The target is an HTH GntR-type domain-containing protein from Actinomycetes, and the sequence used here may be just one domain of it.

Target: MADAQEWHPDPNSRIYVYVQIAEHIIEDIRAKRLTVGSRLASEPDLSEEYGVAINTLRRAIRELRERGIVETVTSKGTFVIADPDTVTAAE

Starting design, a 63-residue minibinder: SIPASEMTDEELIDYLFDEAPEIAENGSPEAREIAEAILQVLNYTDLTREGKEALYRIIERLQ

Computed backbone of the complex, before any changes:
């Protein structure tokens, strides 16, 4: 089935759930499943997809914003603005 | 204390995710257990505004 790519964070991991989500999105960008300039799915859609509460999804997005990978534009959504490898080098 | 009613939902959530992990890592044993429970609630429970404000008050009492 073409839609068998549902990923969920591991609730038994010692890594915080919001970190797992942020790293998963970073991997999507590295793998070119998300490109710079593209818009992420909405927070409710991602929350449902990953099986987590909306607030944890929002914290993951904040993590990506703090790393300079995404930007949230009020009323328009959250957009990928940088390649993770580029911003990591800028430290 | 700062009234939660003057904070946005995003500000309340940012506060909870900033402070609960710190308490879970550095607090007294009882405070650590409570902060860990708050993190699990955040992970798997969609909270009303009132729920967010209640968790804010709990975190403030742990500090």
């Amino acid at each position: 089935m073409a839609d068998a790519q549902e990923w969920h964070p591991d609730p038994n991991s010692r890594i915080y759930v919001y970190v797992q989500i942020a790293e998963h999105i970073i991997e999507d960008i590295r793998a070119k499943r998300l490109t710079v300039g593209s818009r992420l799915a909405s927070e409710p859609d991602l929350s449902e997809e990953y099986g987590v509460a909306i607030n944890t999804l929002r914290r993951a997005i904040r993590e990506l914003r703090e790393r300079g990978i995404v930007e949230t534009v009020t009323s328009k959504g959250t957009f990928v603005i940088a390649d993770p490898d580029t911003v990591t080098a800028a430290e | 204390s700062i009234p939660a009613s003057e904070m946005t939902d995003e500000e309340l959530i940012d506060y909870l995710f900033d402070e609960a992990p710190e308490i879970a890592e550095n607090g007294s044993p009882e405070a650590r257990e409570i902060a860990e429970a708050i993190l699990q609630v955040l992970n798997y429970t969609d909270l009303t505004r009132e729920g967010k404000e209640a968790l804010y008050r709990i975190i403030e009492r742990l500090q």

The site on the target combines helical residues (Val17, Tyr18, Ile54, Asn55, Thr56, Arg59 and Arg62) with loop residues (Pro9, Pro11, Tyr16, Gly51, Val52 and Ala53). Structures and outcomes alike are computed rather than measured, reflecting how a prediction model rates each interface.

Each design is made from the baseline, meaning the best design so far, and compared with it. The first baseline is the starting design, which the model cannot place reliably on the target.

Glutamate 25 to arginine, in the binder's first helix, leaves predicted binding essentially unchanged. The binder has no settled position with either charge here, so the baseline stays.

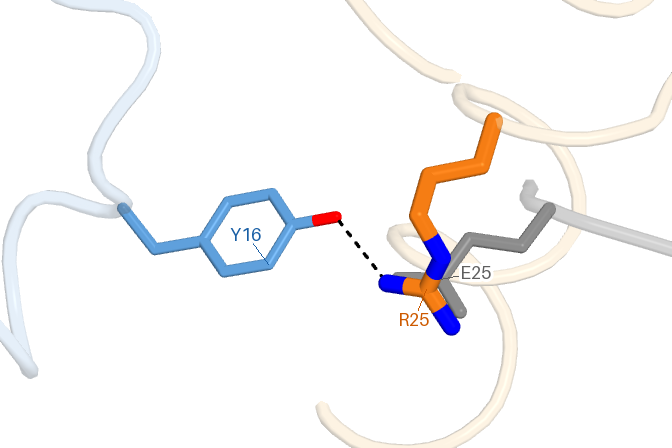
Glutamate 25 to arginine beside target Tyr16, with the old side chain gray, the new one orange and the target blue. These views use one predicted model apiece and draw its polar contacts as dashes; the discussion ignores those that don't recur across predictions.

Aspartate 46 to valine, in the loop after the second helix, scores about level with the baseline. The valine finds no lasting partner on the target and is not kept.

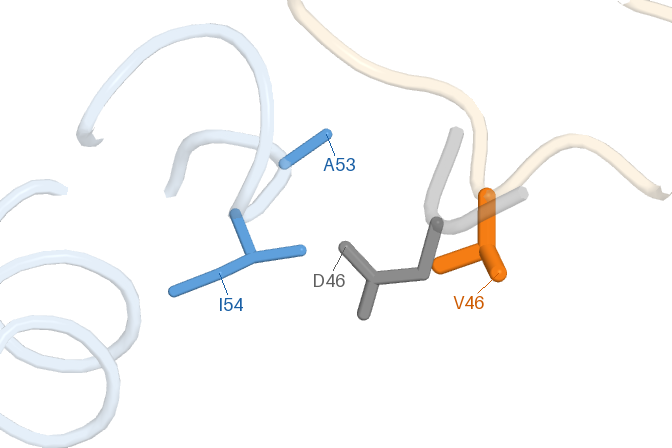
Aspartate 46 to valine, with target Ala53 and Ile54.

The next design combines leucine 39 to asparagine, asparagine 43 to methionine, tyrosine 44 to alanine and threonine 45 to isoleucine, in and just after the second helix. It scores below the baseline. Neither version docks convincingly, so contacts cannot explain the drop.

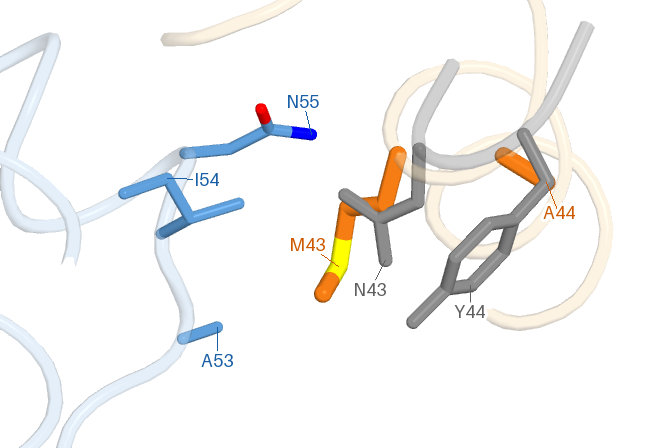
Asparagine 43 to methionine and tyrosine 44 to alanine, with the old binder laid onto the new pose near target Ala53, Ile54 and Asn55.

With phenylalanine 17 to histidine in the first helix and lysine 52 to threonine in the third, predicted binding is about the same. Placement remains uncertain, and neither replacement is carried forward.

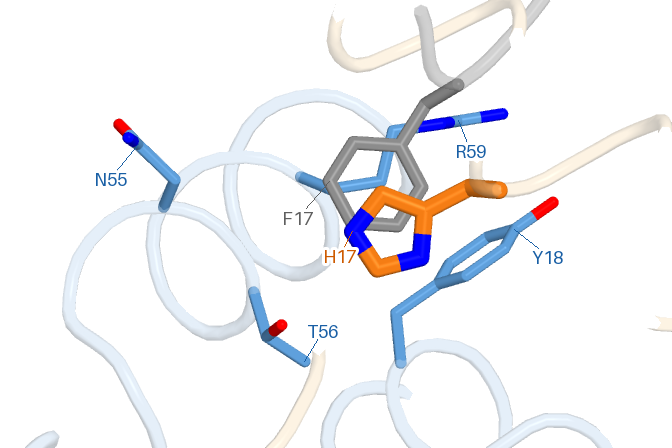
Phenylalanine 17 to histidine, with target Tyr18, Asn55, Thr56 and Arg59.

Asparagine 43 to aspartate, in the second helix, improves predicted binding and becomes the baseline. The binder now takes a definite position. Its Asp43 rests against target Val17, forms a backbone-to-backbone hydrogen bond with Ala53, and bonds to Thr56 through both backbone and side chain. Aspartate has nearly the shape of asparagine, but its carboxylate is a stronger hydrogen-bond acceptor, which may suit the threonine hydroxyl.

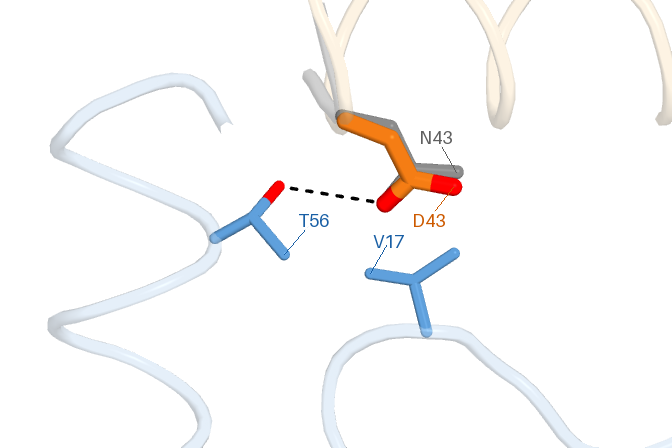
Asparagine 43 to aspartate, with target Val17 and Thr56.

Aspartate 43 to leucine scores far below this new baseline, and the defined placement disappears. Leucine is similar in size, but its side chain cannot hydrogen-bond to target Thr56, suggesting that nonpolar contact with Val17 is not enough.

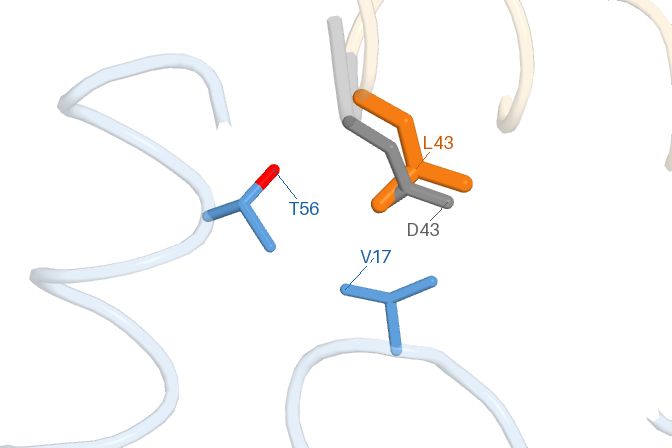
Aspartate 43 to leucine, with target Val17 and Thr56.

Isoleucine 13 to threonine, in the first helix, reduces predicted binding. Both side chains lie against target Asn55, so the contacts give no clear reason, although the smaller, more polar threonine may fill the space less well.

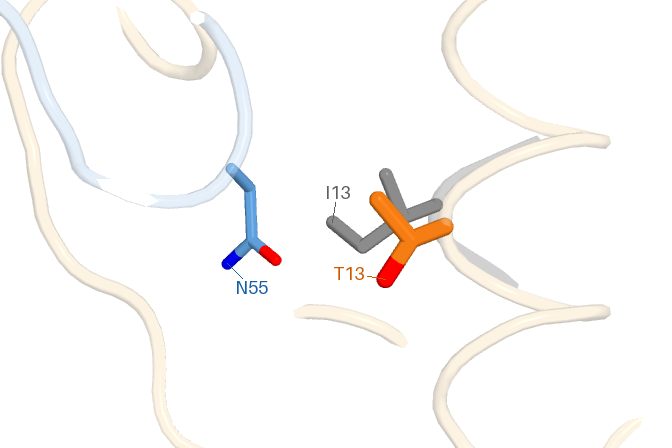
Isoleucine 13 to threonine, with target Asn55.

With glutamate 25 to isoleucine, the modelled interface deteriorates. The binder's Glu25 hydrogen-bonds to target Tyr16, whereas isoleucine only grazes that residue. Losing the polar partner for the tyrosine is the likely cost.

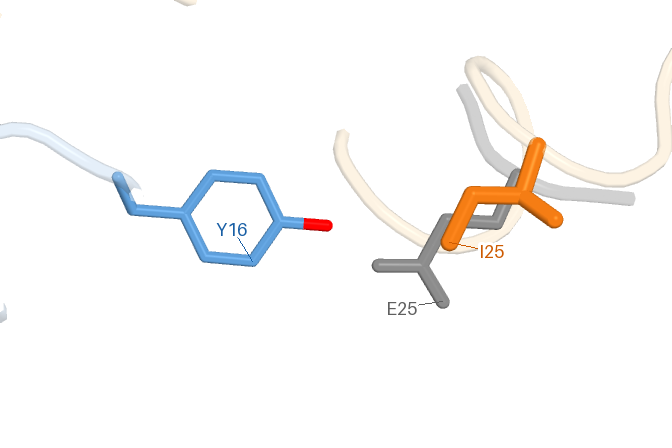
Glutamate 25 to isoleucine, with target Tyr16.

Pairing phenylalanine 17 to leucine with leucine 42 to phenylalanine greatly reduces predicted binding. In the baseline, Phe17 spreads across target Tyr18, Asn55, Thr56 and Arg59, while the backbone of Leu42, in the second helix, hydrogen-bonds to Thr56. The variant has no reliable placement. Removing one ring may leave a gap and adding the other may cause crowding, but the effects cannot be separated.

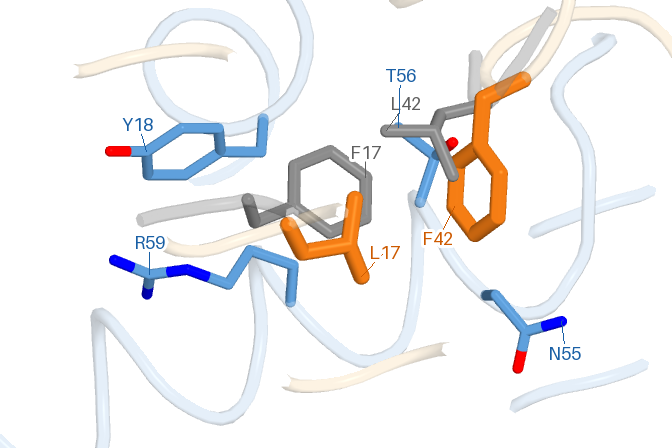
Phenylalanine 17 to leucine and leucine 42 to phenylalanine, with target Tyr18, Asn55, Thr56 and Arg59.

Another design makes four replacements: isoleucine 13 to asparagine, aspartate 43 to tyrosine, tyrosine 44 to asparagine and aspartate 46 to methionine. It scores far below the baseline and no longer docks in a definite way. Besides altering Ile13 and Asp43, it removes the Tyr44 ring that lies against target Pro11, Val17 and Val52. It also replaces Asp46, which touches target Ala53 and hydrogen-bonds to the backbone of Ile54. Any of these losses could contribute.

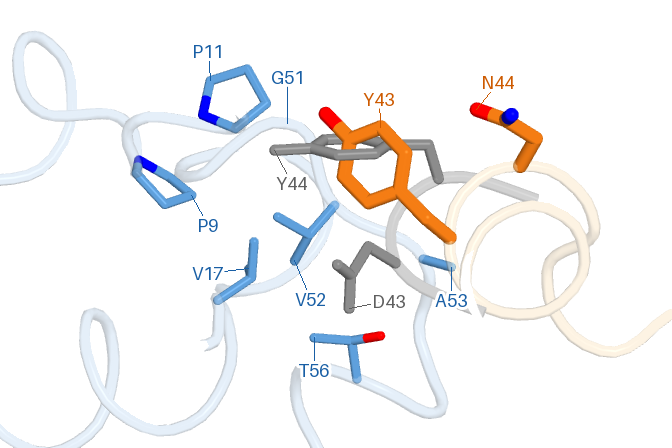
Aspartate 43 to tyrosine and tyrosine 44 to asparagine, laid onto the earlier pose among target Pro9, Pro11, Val17, Gly51, Val52, Ala53 and Thr56.

Aspartate 14 to leucine, in the first helix, lowers predicted binding. The binder's Asp14 forms a salt bridge with target Arg62, and with uncharged leucine the placement becomes uncertain. The charge pair probably helps to position this helix.

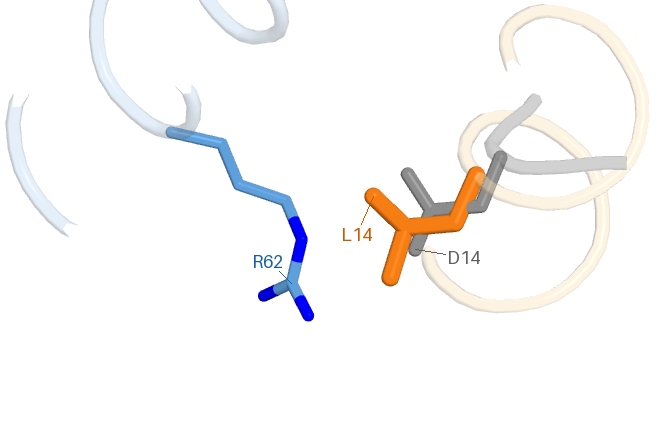
Aspartate 14 to leucine, with target Arg62.

When isoleucine 13 to threonine, aspartate 14 to tryptophan, phenylalanine 17 to glutamate and aspartate 46 to tryptophan come together, the modelled interface deteriorates sharply. No dependable pose remains. Bulky rings replace the carboxylates that engage target Arg62 and the Ile54 backbone, and the binder's Phe17 ring is gone, so no single replacement can be blamed.

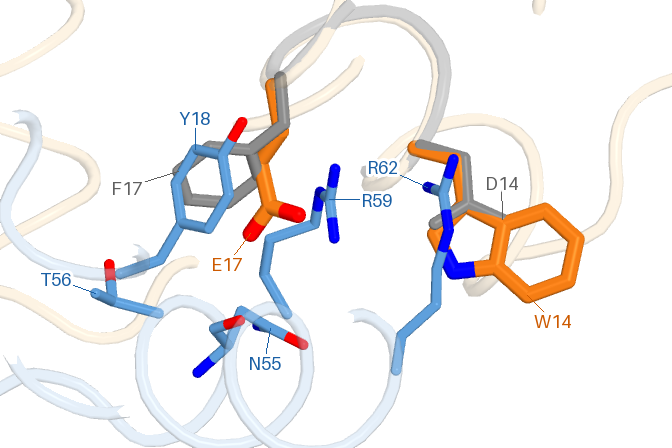
Phenylalanine 17 to glutamate and aspartate 14 to tryptophan, laid onto the earlier pose with target Tyr18, Asn55, Thr56, Arg59 and Arg62.

Proline 21 to glutamate, in the first helix, scores far above the baseline and is carried forward. Like the proline, Glu21 leans on target Tyr16, but it adds a salt bridge to Arg59. The binder's Asp18 also switches its salt bridge from target Arg62 to Arg59. Meanwhile, binder Phe17 loses contact with target Tyr18, and binder Asp43 loses its backbone bond to Thr56. Two acids around Arg59 seem to outweigh those losses, and removing a proline may also ease the helix.

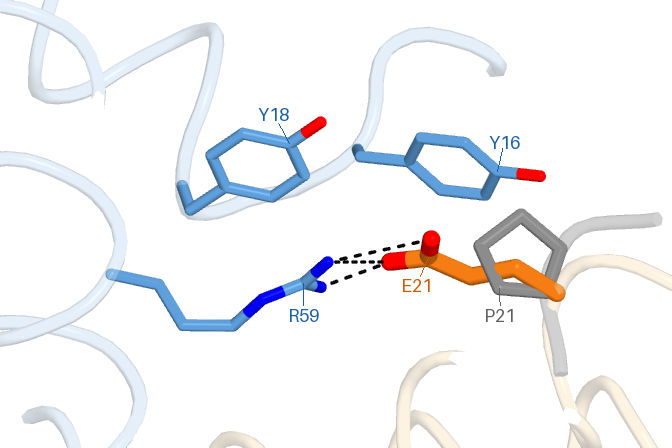
Proline 21 to glutamate, with target Tyr16, Tyr18 and Arg59.

Combining phenylalanine 17 to aspartate, glutamate 25 to leucine, glutamine 40 to valine and aspartate 46 to glutamate greatly reduces predicted binding. The binder's Asp17 gains a salt bridge to target Arg59 but lacks the ring's contact with Thr56, and the bond from binder Leu42 to Thr56 also goes. At position 25, leucine gives up the hydrogen bond to target Tyr16. Position 40, in the second helix, still only brushes target Pro11, while Glu46 keeps the aspartate's contacts and adds packing against target Ile54. An extra salt bridge evidently does not guarantee a better modelled interface.

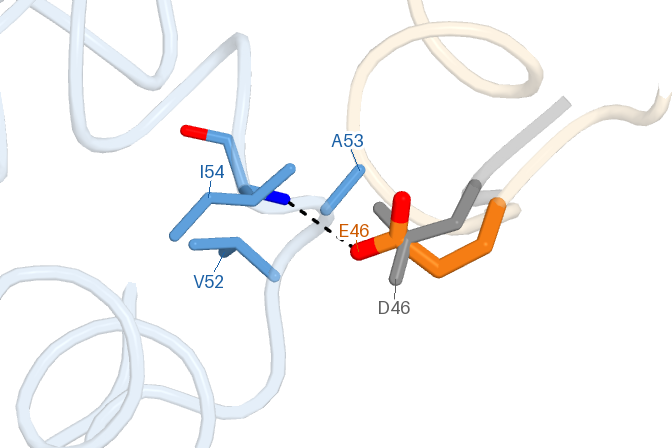
Aspartate 46 to glutamate, with target Val52, Ala53 and Ile54.

Isoleucine 13 to leucine scores below the baseline. Contact with target Asn55 persists, as it does with threonine. Since leucine keeps the size and threonine keeps the branch near the backbone, the position may prefer isoleucine's combination of the two.

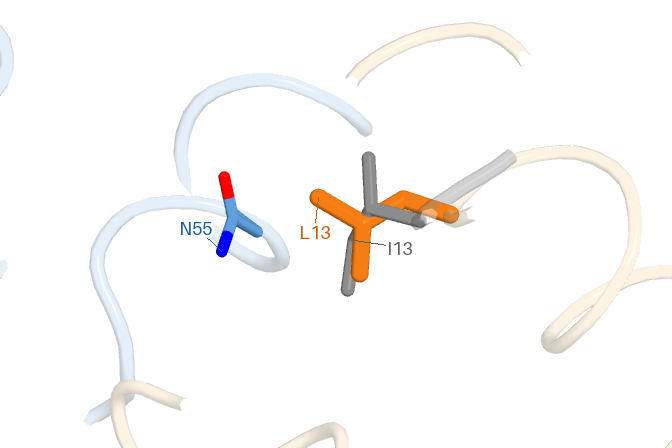
Isoleucine 13 to leucine, with target Asn55.

The next design joins aspartate 14 to serine, glutamate 21 to aspartate, leucine 42 to phenylalanine and lysine 52 to arginine. Predicted binding is much reduced, and the binder loses its settled position. Serine cannot form a salt bridge with target Arg62, and the shorter acid at 21 may struggle to reach Arg59. The added ring at 42 could also interfere, whereas binder Lys52 only skims target Asn55 to begin with. None of these effects is isolated.

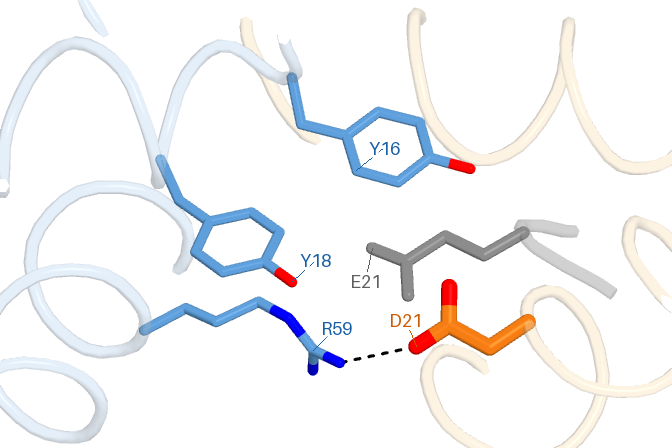
Glutamate 21 to aspartate, with target Tyr16, Tyr18 and Arg59.

With glutamine 40 to histidine and aspartate 46 to asparagine, the modelled interface improves, and both enter the baseline. His40 is as marginal against target Pro11 as the glutamine, and Asn46 keeps the contact with target Ala53 and the bond to the Ile54 backbone. That bond thus appears to need no negative charge, but the contacts explain neither the gain nor which replacement supplies it.

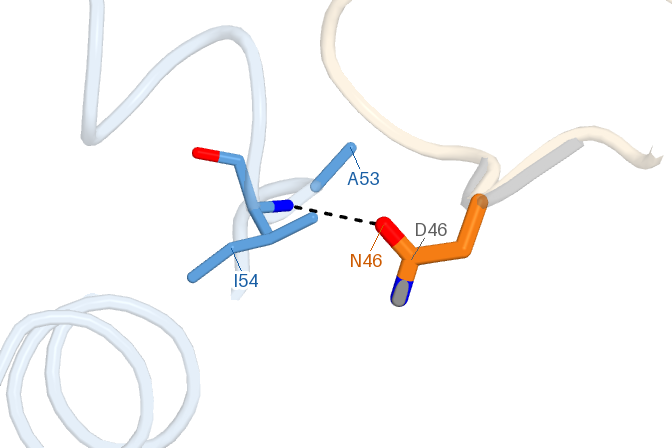
Aspartate 46 to asparagine, with target Ala53 and Ile54.

Another design combines isoleucine 2 to proline in the opening loop, glutamate 36 to arginine in the second helix, and tyrosine 56 to histidine and glutamate 60 to arginine in the third. It scores above the baseline and is kept. None of these binder positions consistently meets the target before or after, so the benefit may be indirect, perhaps through the binder's fold or overall charge.

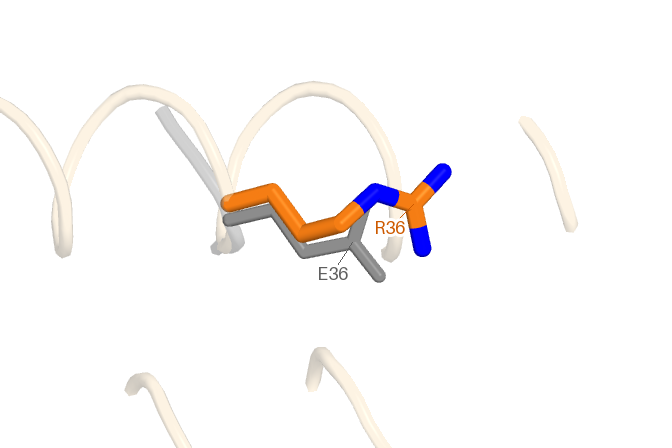
Glutamate 36 to arginine, with no target residue close enough to draw.

This design is the best overall, with predicted binding far above the start. It carries Pro2, Glu21, Arg36, His40, Asp43, Asn46, His56 and Arg60, and its interface is modelled with confidence.

Final design: SPPASEMTDEELIDYLFDEAEEIAENGSPEAREIARAILHVLDYTNLTREGKEALHRIIRRLQ

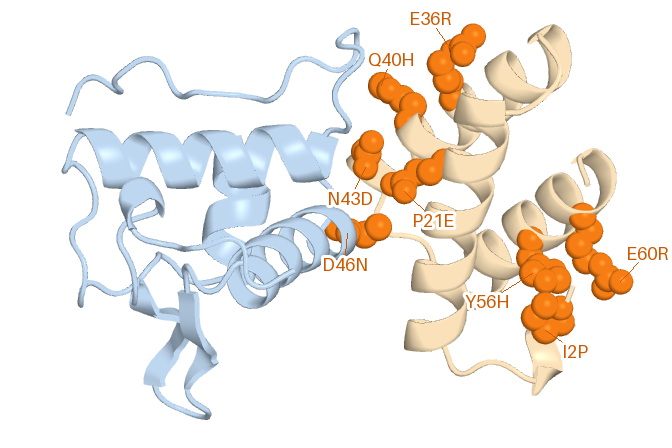
The whole final complex, with the target pale blue, the binder pale orange and side chains that differ from the start as orange spheres.

Against this target, the predictions favor an acidic face on the binder's first helix: Asp14 for target Arg62, Asp18 and Glu21 for Arg59, and Glu25 to hydrogen-bond with Tyr16. Among these acids sit nonpolar side chains, with Ile13 against target Asn55 and Phe17 over Thr56 and Arg59.

Along the binder's second helix and the following loop, they favor aspartate at 43, where it meets target Val17, Ala53 and Thr56, and a hydrogen-bonding side chain such as asparagine at 46 for the Ile54 backbone. Binder Leu39 rests on target Tyr16, the Leu42 backbone bonds to Thr56, and Tyr44 covers Pro11, Val17, Gly51 and Val52. These three binder residues and Phe17 are only ever replaced in combinations, so their individual importance is less certain.

The predictions argue against trading the acids at 14, 25 or 43 for hydrophobic side chains, against even conservative changes to Ile13, and against replacing several of these central contacts at once.